The nanobody studied here covers a patch of strands and loops on a DUF736 domain-containing protein from an unclassified Bosea, extending to both ends of the target chain. All structures and changes in binding come from computation, not measurement. Numbering is sequential along each chain, with no antibody scheme applied.

Target: MIDIGSFQQSGDGYVGTLTTLSTTAELTFEPFERQSDKAPDFRILHAGREVGGAWRRQSKAGVAFLSVAIQDPSFPCPVRAALFQPRTPKSKSWPLVWDRSGTRD

Starting nanobody: EVQLVESGGGLVQPGGSLRLSCTASGMTSNIYLMGWYRQAPGNQRELAATINSGGDPLYADSVKGRFTISRDKNTVYLQMNSLKPEDTAVYYCHLLRMGRGAYLEDYWGQGTQVTVSS

The predicted pose of the binder on its target:
Amino acid sequence: MIDIGSFQQSGDGYVGTLTTLSTTAELTFEPFERQSDKAPDFRILHAGREVGGAWRRQSKAGVAFLSVAIQDPSFPCPVRAALFQPRTPKSKSWPLVWDRSGTRD
Amino acid sequence: EVQLVESGGGLVQPGGSLRLSCTASGMTSNIYLMGWYRQAPGNQRELAATINSGGDPLYADSVKGRFTISRDKNTVYLQMNSLKPEDTAVYYCHLLRMGRGAYLEDYWGQGTQVTVSS
């Protein structure tokens, strides 16, 4: 697993940076008024353009996270990642964590 | 599948110490969290401590300053100091793994009894 971003709460959403070997991009997670159960809780913006979505999830043990999907023409497939809560009250950083083995053709 | 094997429980007097360990085997790639939940009789299972892949711990308020969690690859340890009767519970090893598509999978050990009594 690899940290591919760091985000902070900003209003009702999140702002942060996606960082890969070839890419550094500022992303905004903007709250989204859901129209269906499948709609994301956030839309993800880069330079004002929608590039993905995020969904509030919990593990069976009750660990809260956001399930994240980001799509760009330069990606061989959509990036699937998890946005986890900060580990301490003093930290404001929400890590975006990617699973290398989770990538599909 | 993942298998979790706990050890280190037992009977101890108030103020005493115990050290729990838990080793994961099987499909152990992409472990995000390992940690300990505990369940006293008549209560729901509750978080005691977790540690993430970066080594960052998180503690329940009830154990802060007394318990220390650490991790060495697929083994997690819980050092429990200054034990109190209210720490009496079955302690369950918990593992949170990131599977394909960033799905999270929970795994549990069978539990180890910790009893703090005079």
């Amino acid at each position: 697993m690899i940290d591919i971003g760091s985000f902070q709460q900003s209003g009702d959403g999140y702002v942060g940076t996606l960082t890969t070997l070839s890419t550094t991009a500022e992303l905004t997670f903007e709250p989204f008024e859901r129209q269906s159960d499948k709609a994301p809780d956030f839309r993800i913006l880069h330079a004002g353009r929608e590039v993905g979505g995020a969904w509030r999830r919990q593990s069976k043990a009750g660990v809260a996270f956001l399930s994240v999907a980001i799509q760009d023409p330069s990606f061989p497939c959509p990036v699937r990642a998890a946005l986890f809560q900060p580990r301490t009250p003093k930290s404001k950083s929400w890590p975006l964590v990617w699973d290398r083995s989770g990538t599909r053709d | 599948e993942v298998q979790l094997v706990e050890s280190g429980g037992g009977l101890v007097q108030p103020g005493g110490s115990l050290r729990l360990s838990c080793t994961a085997s099987g499909m152990t790639s992409n472990i995000y969290l390992m940690g300990w939940y505990r369940q006293a009789p008549g209560n729901q299972r509750e978080l005691a401590a977790t540690i993430n892949s970066g080594g960052d711990p998180l503690y329940a308020d009830s154990v802060k300053g007394r318990f220390t969690i650490s991790r060495d690859k697929n083994t997690v340890y819980l050092q429990m100091n200054s034990l109190k009767p209210e720490d009496t519970a079955v302690y369950y090893c918990h593992l949170l793994r990131m599977g394909r598509g960033a799905y999270l999978e929970d795994y549990w050990g069978q539990g180890t009894q910790v009893t703090v009594s005079s």

Each variant is compared with the parent sequence, the best design up to that point.

Together, p.Asp56Ser, p.Pro57Phe and p.Arg100Lys are predicted to weaken affinity greatly, leaving no reliable binding mode. In the parent, CDR2 Asp56 lies against target Arg87 and forms a backbone hydrogen bond with it, while Pro57 and CDR3 Arg100 only graze the target. Removing an acid beside that arginine may be costly, but the replacements cannot be separated.

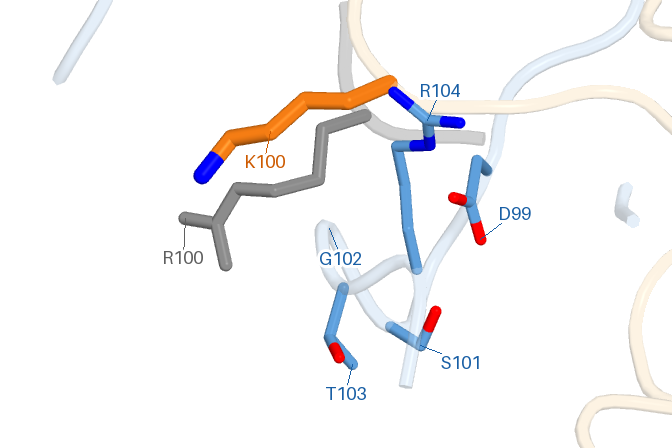
p.Arg100Lys beside target Asp99 and Ser101 to Arg104, with old side chains gray, new ones orange and target residues blue. Throughout, dashed lines are the polar contacts of just the one model drawn; the text counts only contacts that most of the models share.

With p.Gly99Glu and p.Asp106Ser, predicted binding drops steeply and the complex becomes uncertain. Binder Asp106 in CDR3 hydrogen-bonds to target Ser59 and the backbone of Lys60 and Ala61, a network serine probably cannot span. The new glutamate could also repel target Asp99.

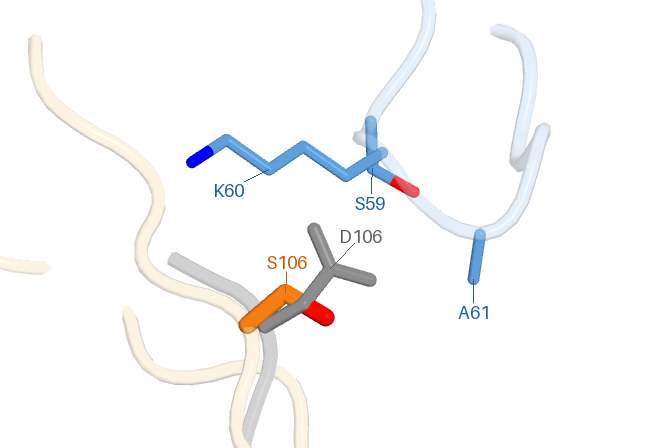
p.Asp106Ser, overlaid on the parent pose, with target Ser59, Lys60 and Ala61.

The variant carrying p.Ile31Leu, p.Ser53Leu and p.Leu58His appears in the model to bind far less strongly than the parent, with no dependable placement. Binder Ile31 and Ser53 only brush target Met1, and Leu58 rests against target Arg87. These modest contacts do not explain so large a loss.

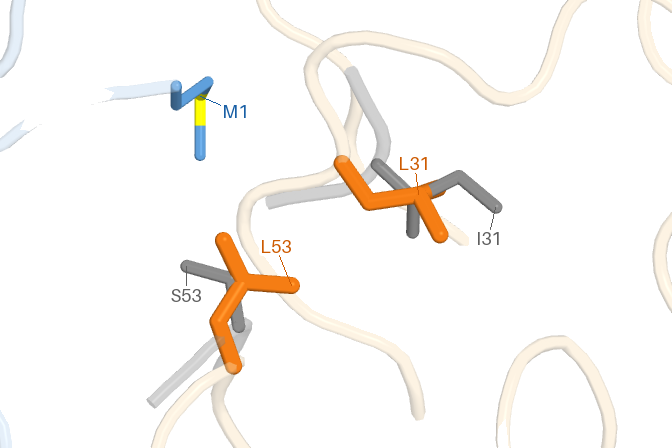
p.Ser53Leu and p.Ile31Leu near target Met1.

Against the target, the variant with p.Gly54Arg, p.Leu104Met and p.Glu105Lys is predicted to outperform the parent. CDR2 position 54, previously out of contact, gains a salt bridge to target Asp3. In CDR3, Met104 keeps the leucine's hydrophobic contacts with target Phe65 and Phe84, and Lys105, like the glutamate, makes no lasting contact. The salt bridge is a plausible contributor, and all three replacements are carried forward.

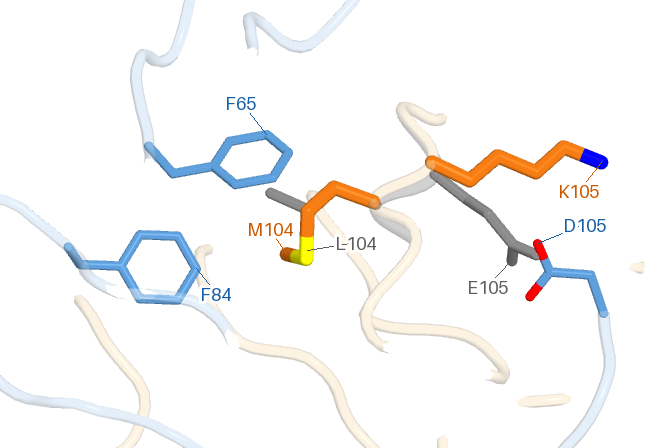
p.Leu104Met and p.Glu105Lys with target Phe65, Phe84 and Asp105.

Combining p.Tyr32Phe, p.Met98Ile and p.Gly101Gln severely compromises predicted affinity, and no convincing complex emerges. CDR1 Tyr32 lies against target Met1 and Phe84, as does CDR3 Met98, which also reaches target Val97 and Asp99. Branched isoleucine may fit poorly where flexible methionine sat. Binder Gly101 only skims target Arg80, though replacing it could restrict the loop.

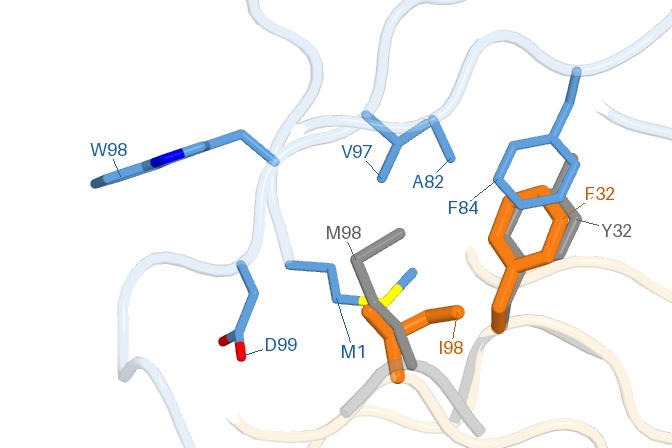
p.Met98Ile and p.Tyr32Phe, overlaid on the parent pose, with target Met1, Phe84, Val97 and neighbors.

The replacements p.Ser29Gln, p.Arg54Tyr and p.Arg97Gln sharply weaken predicted affinity and leave the binding mode unresolved. Binder Ser29 has little contact, but Arg54 and Arg97 form salt bridges to target Asp3 and Asp105, respectively. Neutral side chains cannot make these pairs, which may explain the result.

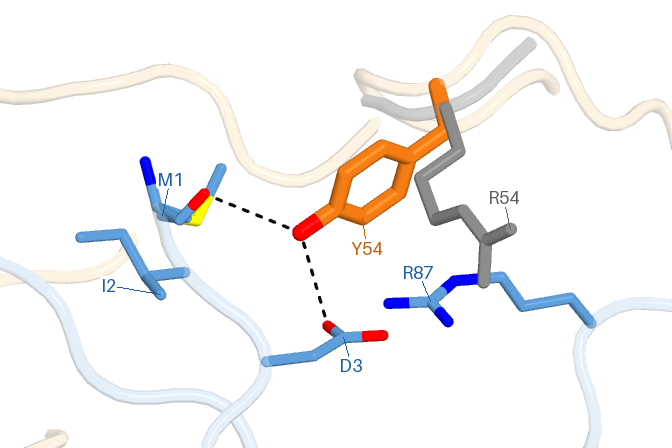
p.Arg54Tyr with target Met1, Ile2, Asp3 and Arg87.

For p.Ser29Val with p.Tyr32Ala, computed binding falls a long way, without a trustworthy pose. Binder Ser29 merely grazes target Thr103, so the likelier cause is loss of the tyrosine ring that covers target Met1 and Phe84.

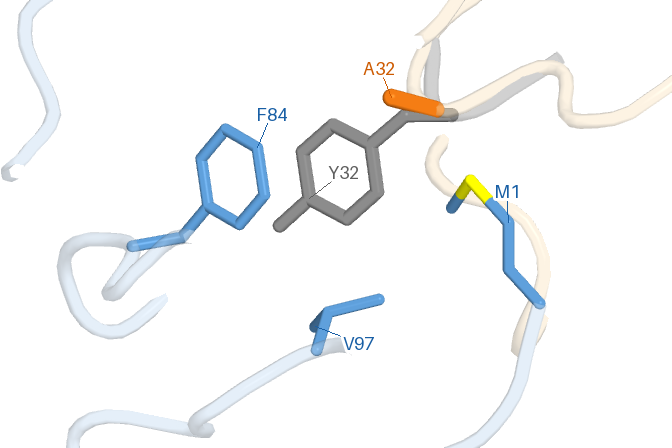
p.Tyr32Ala, overlaid on the parent pose, with target Met1, Phe84 and Val97.

The p.His94Lys variant is expected to bind far less strongly than the parent and has no reliable placement. Binder His94, at the base of CDR3, sits against target Ala61. This lone replacement suggests that a long, charged chain is a poor substitute for the compact ring.

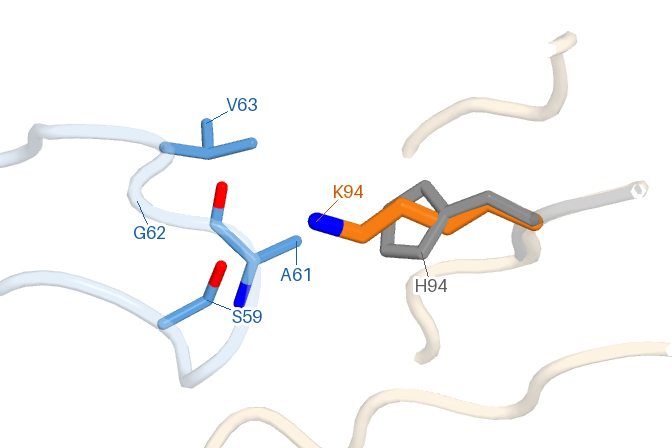
p.His94Lys, overlaid on the parent pose, with target Ser59, Ala61, Gly62 and Val63.

The variant with p.Ser29Gly and p.Tyr32Met performs worse than the parent in the prediction. Gly29 gives up a marginal contact, while Met32 retains target Met1 and Phe84 and adds Val97. However, binder Met98 loses target Phe84, and Thr50 and Asp56 lose backbone hydrogen bonds with target Arg87. Methionine seems to fill the tyrosine's place only imperfectly.

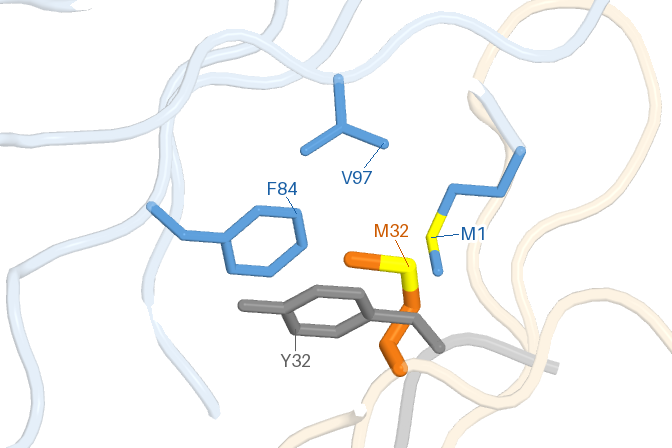
p.Tyr32Met with target Met1, Phe84 and Val97.

The set p.Asn30Phe, p.Thr50Lys and p.Asp56Trp badly compromises computed affinity, leaving the complex ill defined. CDR1 Asn30 hydrogen-bonds to the target loop around Asp99, which a phenylalanine side chain cannot do. Binder Thr50 and Asp56 both engage target Arg87, and lysine would bring a like charge beside it.

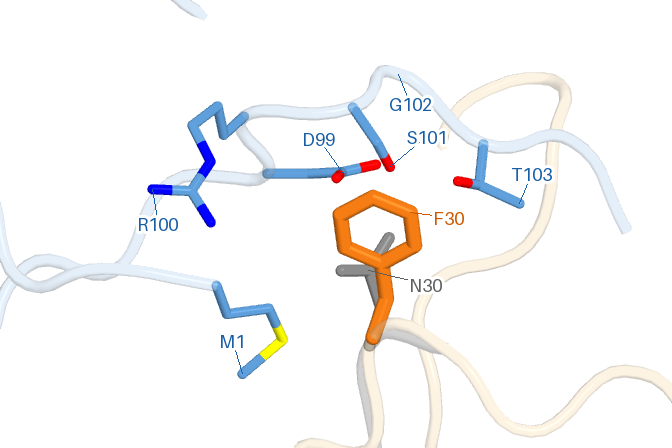
p.Asn30Phe, overlaid on the parent pose, with target Met1 and Asp99 to Thr103.

Alone, p.Leu58Ile leaves predicted affinity essentially as it is. Either isomer rests against target Arg87, suggesting tolerance of a different branching pattern at this CDR2 position. The parent is retained.

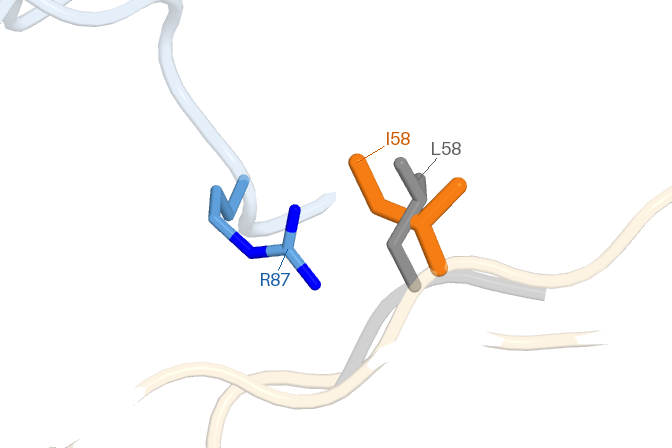
p.Leu58Ile beside target Arg87.

With p.Gly99Leu, predicted binding goes up. The CDR3 glycine only brushed target Asp99 and Asp105, whereas leucine lies against Asp105. Binder Lys105 gains a salt bridge to that same aspartate, Asn30 a hydrogen bond to target Thr103, and Met98 a contact with target Trp98. Leucine may help settle CDR3 against the target's C-terminal tail, and it is carried forward.

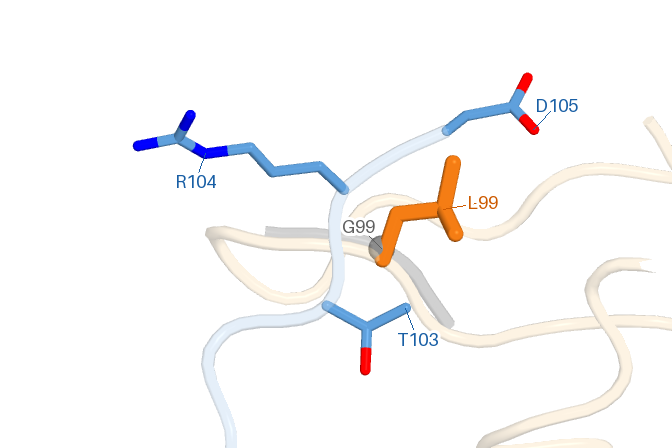
p.Gly99Leu with target Thr103, Arg104 and Asp105.

The variant combining p.Asn52Ser, p.Leu58Gly and p.Ala102Asn is modelled as binding less strongly than the parent. CDR3 Asn102 keeps the alanine's contact with target Ala81 and adds hydrogen bonds with Ser67 and Val68. In CDR2, however, the smaller Ser52 and Gly58 largely abandon target Arg87, and Thr50 loses its hydrogen bonds there. These losses apparently outweigh the gains.

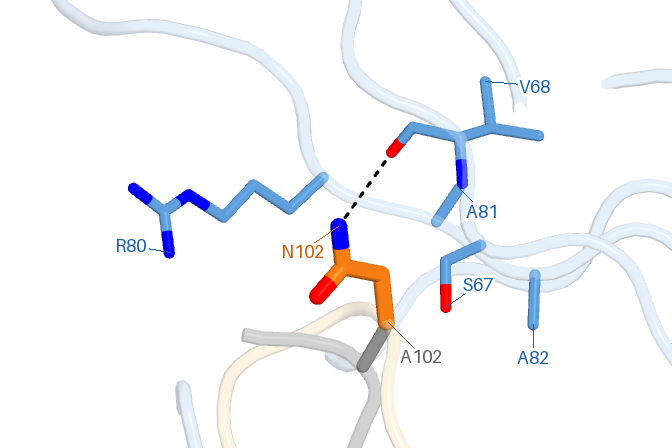
p.Ala102Asn with target Ser67, Val68 and Arg80 to Ala82.

The variant with p.Leu33Ile and p.Asp56Trp is computed to perform better than the parent. CDR1 Ile33 loosens the leucine's contact with target Val63, while Trp56 leaves target Arg87 for Thr88 and Pro89. Binder Asn52 now hydrogen-bonds to the Arg87 backbone, although Thr50 loses its bonds and Arg54 approaches Arg87's like charge. An indole against proline is a plausible source of the gain, and the earlier decline with Trp56 may reflect its companion replacements. Ile33 and Trp56 are both carried forward.

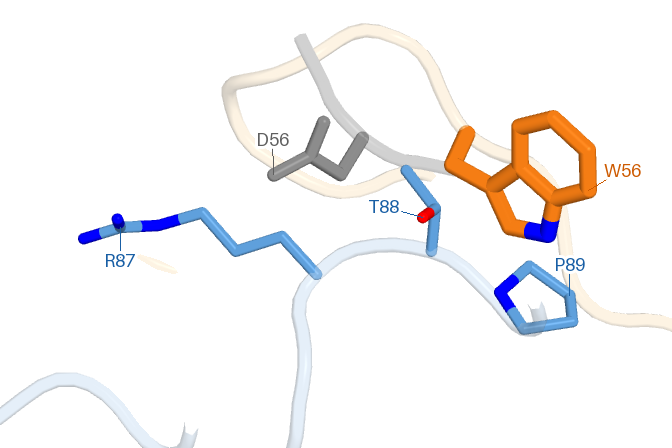
p.Asp56Trp with target Arg87, Thr88 and Pro89.

Introducing p.Asn30Phe, p.Leu99Met and p.Tyr107Gln heavily compromises predicted affinity. Binder Phe30 loses the asparagine's hydrogen bonds to target Met1, Asp99 and Thr103, and CDR3 Gln107 loses the tyrosine's hydrogen bond and packing with target Asp105. Binder Met99 keeps Asp105 and adds Thr103, so the lost polar contacts are the likelier cause.

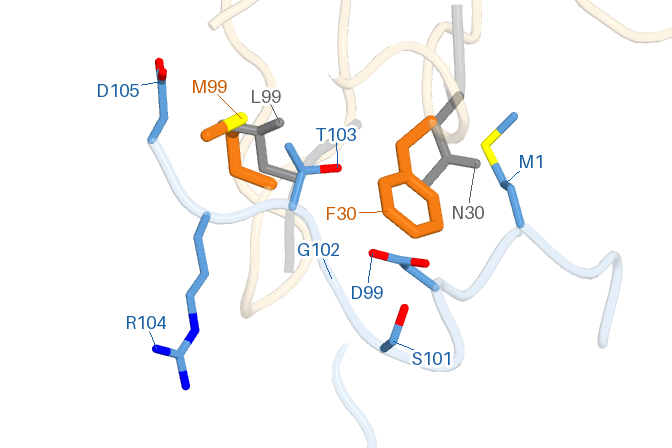
p.Asn30Phe and p.Leu99Met with target Met1, Asp99 and Ser101 to Asp105.

The pair p.Lys105Asn and p.Asp106Asn greatly weakens predicted affinity, and no credible pose remains. Binder Lys105 supplied a salt bridge to target Asp105, and Asp106 held the target's Ser59 to Ala61 turn. Asparagine matches aspartate in size but is a weaker hydrogen-bond acceptor, so either lost charge could matter.

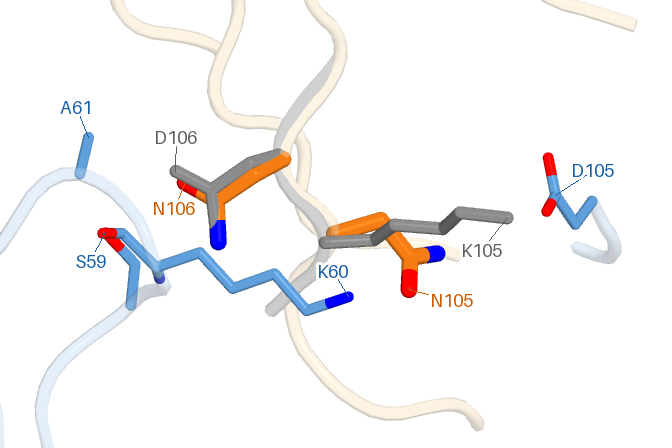
p.Asp106Asn and p.Lys105Asn, overlaid on the parent pose, with target Ser59 to Ala61 and Asp105.

With p.Thr28Ile and p.Pro57Thr, predicted binding stays about level. Neither binder position makes lasting target contact before or after, although Arg97 loses its salt bridge to target Asp105. The parent is retained.

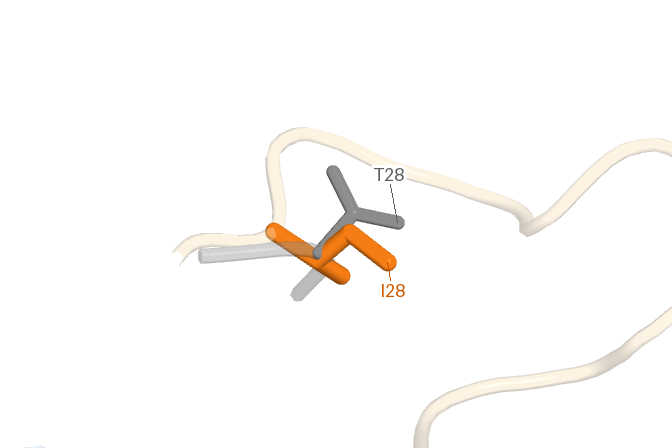
p.Thr28Ile, with no target residue close enough to draw.

The best design carries p.Leu33Ile, p.Gly54Arg, p.Asp56Trp, p.Gly99Leu, p.Leu104Met and p.Glu105Lys. It is predicted to bind far better than the starting nanobody, through a confidently modelled interface.

Final nanobody: EVQLVESGGGLVQPGGSLRLSCTASGMTSNIYIMGWYRQAPGNQRELAATINSRGWPLYADSVKGRFTISRDKNTVYLQMNSLKPEDTAVYYCHLLRMLRGAYMKDYWGQGTQVTVSS

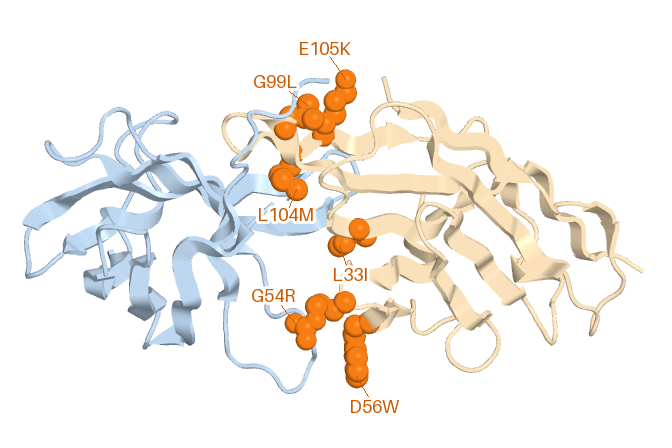
The final complex, with the target pale blue, the binder pale orange and side chains differing from the start as orange spheres.

For this target, the predictions favor large hydrophobic side chains at binder positions 32, 98 and 104 (tyrosine, methionine and methionine), covering target Met1, Phe65, Phe84 and Val97. They favor Asp106 and His94 at the target's Ser59 to Ala61 turn, and Asn30 as a hydrogen-bond partner for target Met1, Asp99 and Thr103. Target Asp105 suits the binder's basic Arg97 and Lys105, flanked by Leu99 and Tyr107. In CDR2, Asn52 and Trp56 hold the target's Arg87 to Pro89 loop; Arg54 no longer pairs with target Asp3 in the final model, so its value is uncertain.

The predictions argue against lysine at binder position 94 and, less directly, against phenylalanine at 30, a small residue at 32, a neutral residue at 106, and shrinking 52 and 58 together. Only Leu99 has an isolated predicted benefit, and most other preferences are inferred from grouped replacements.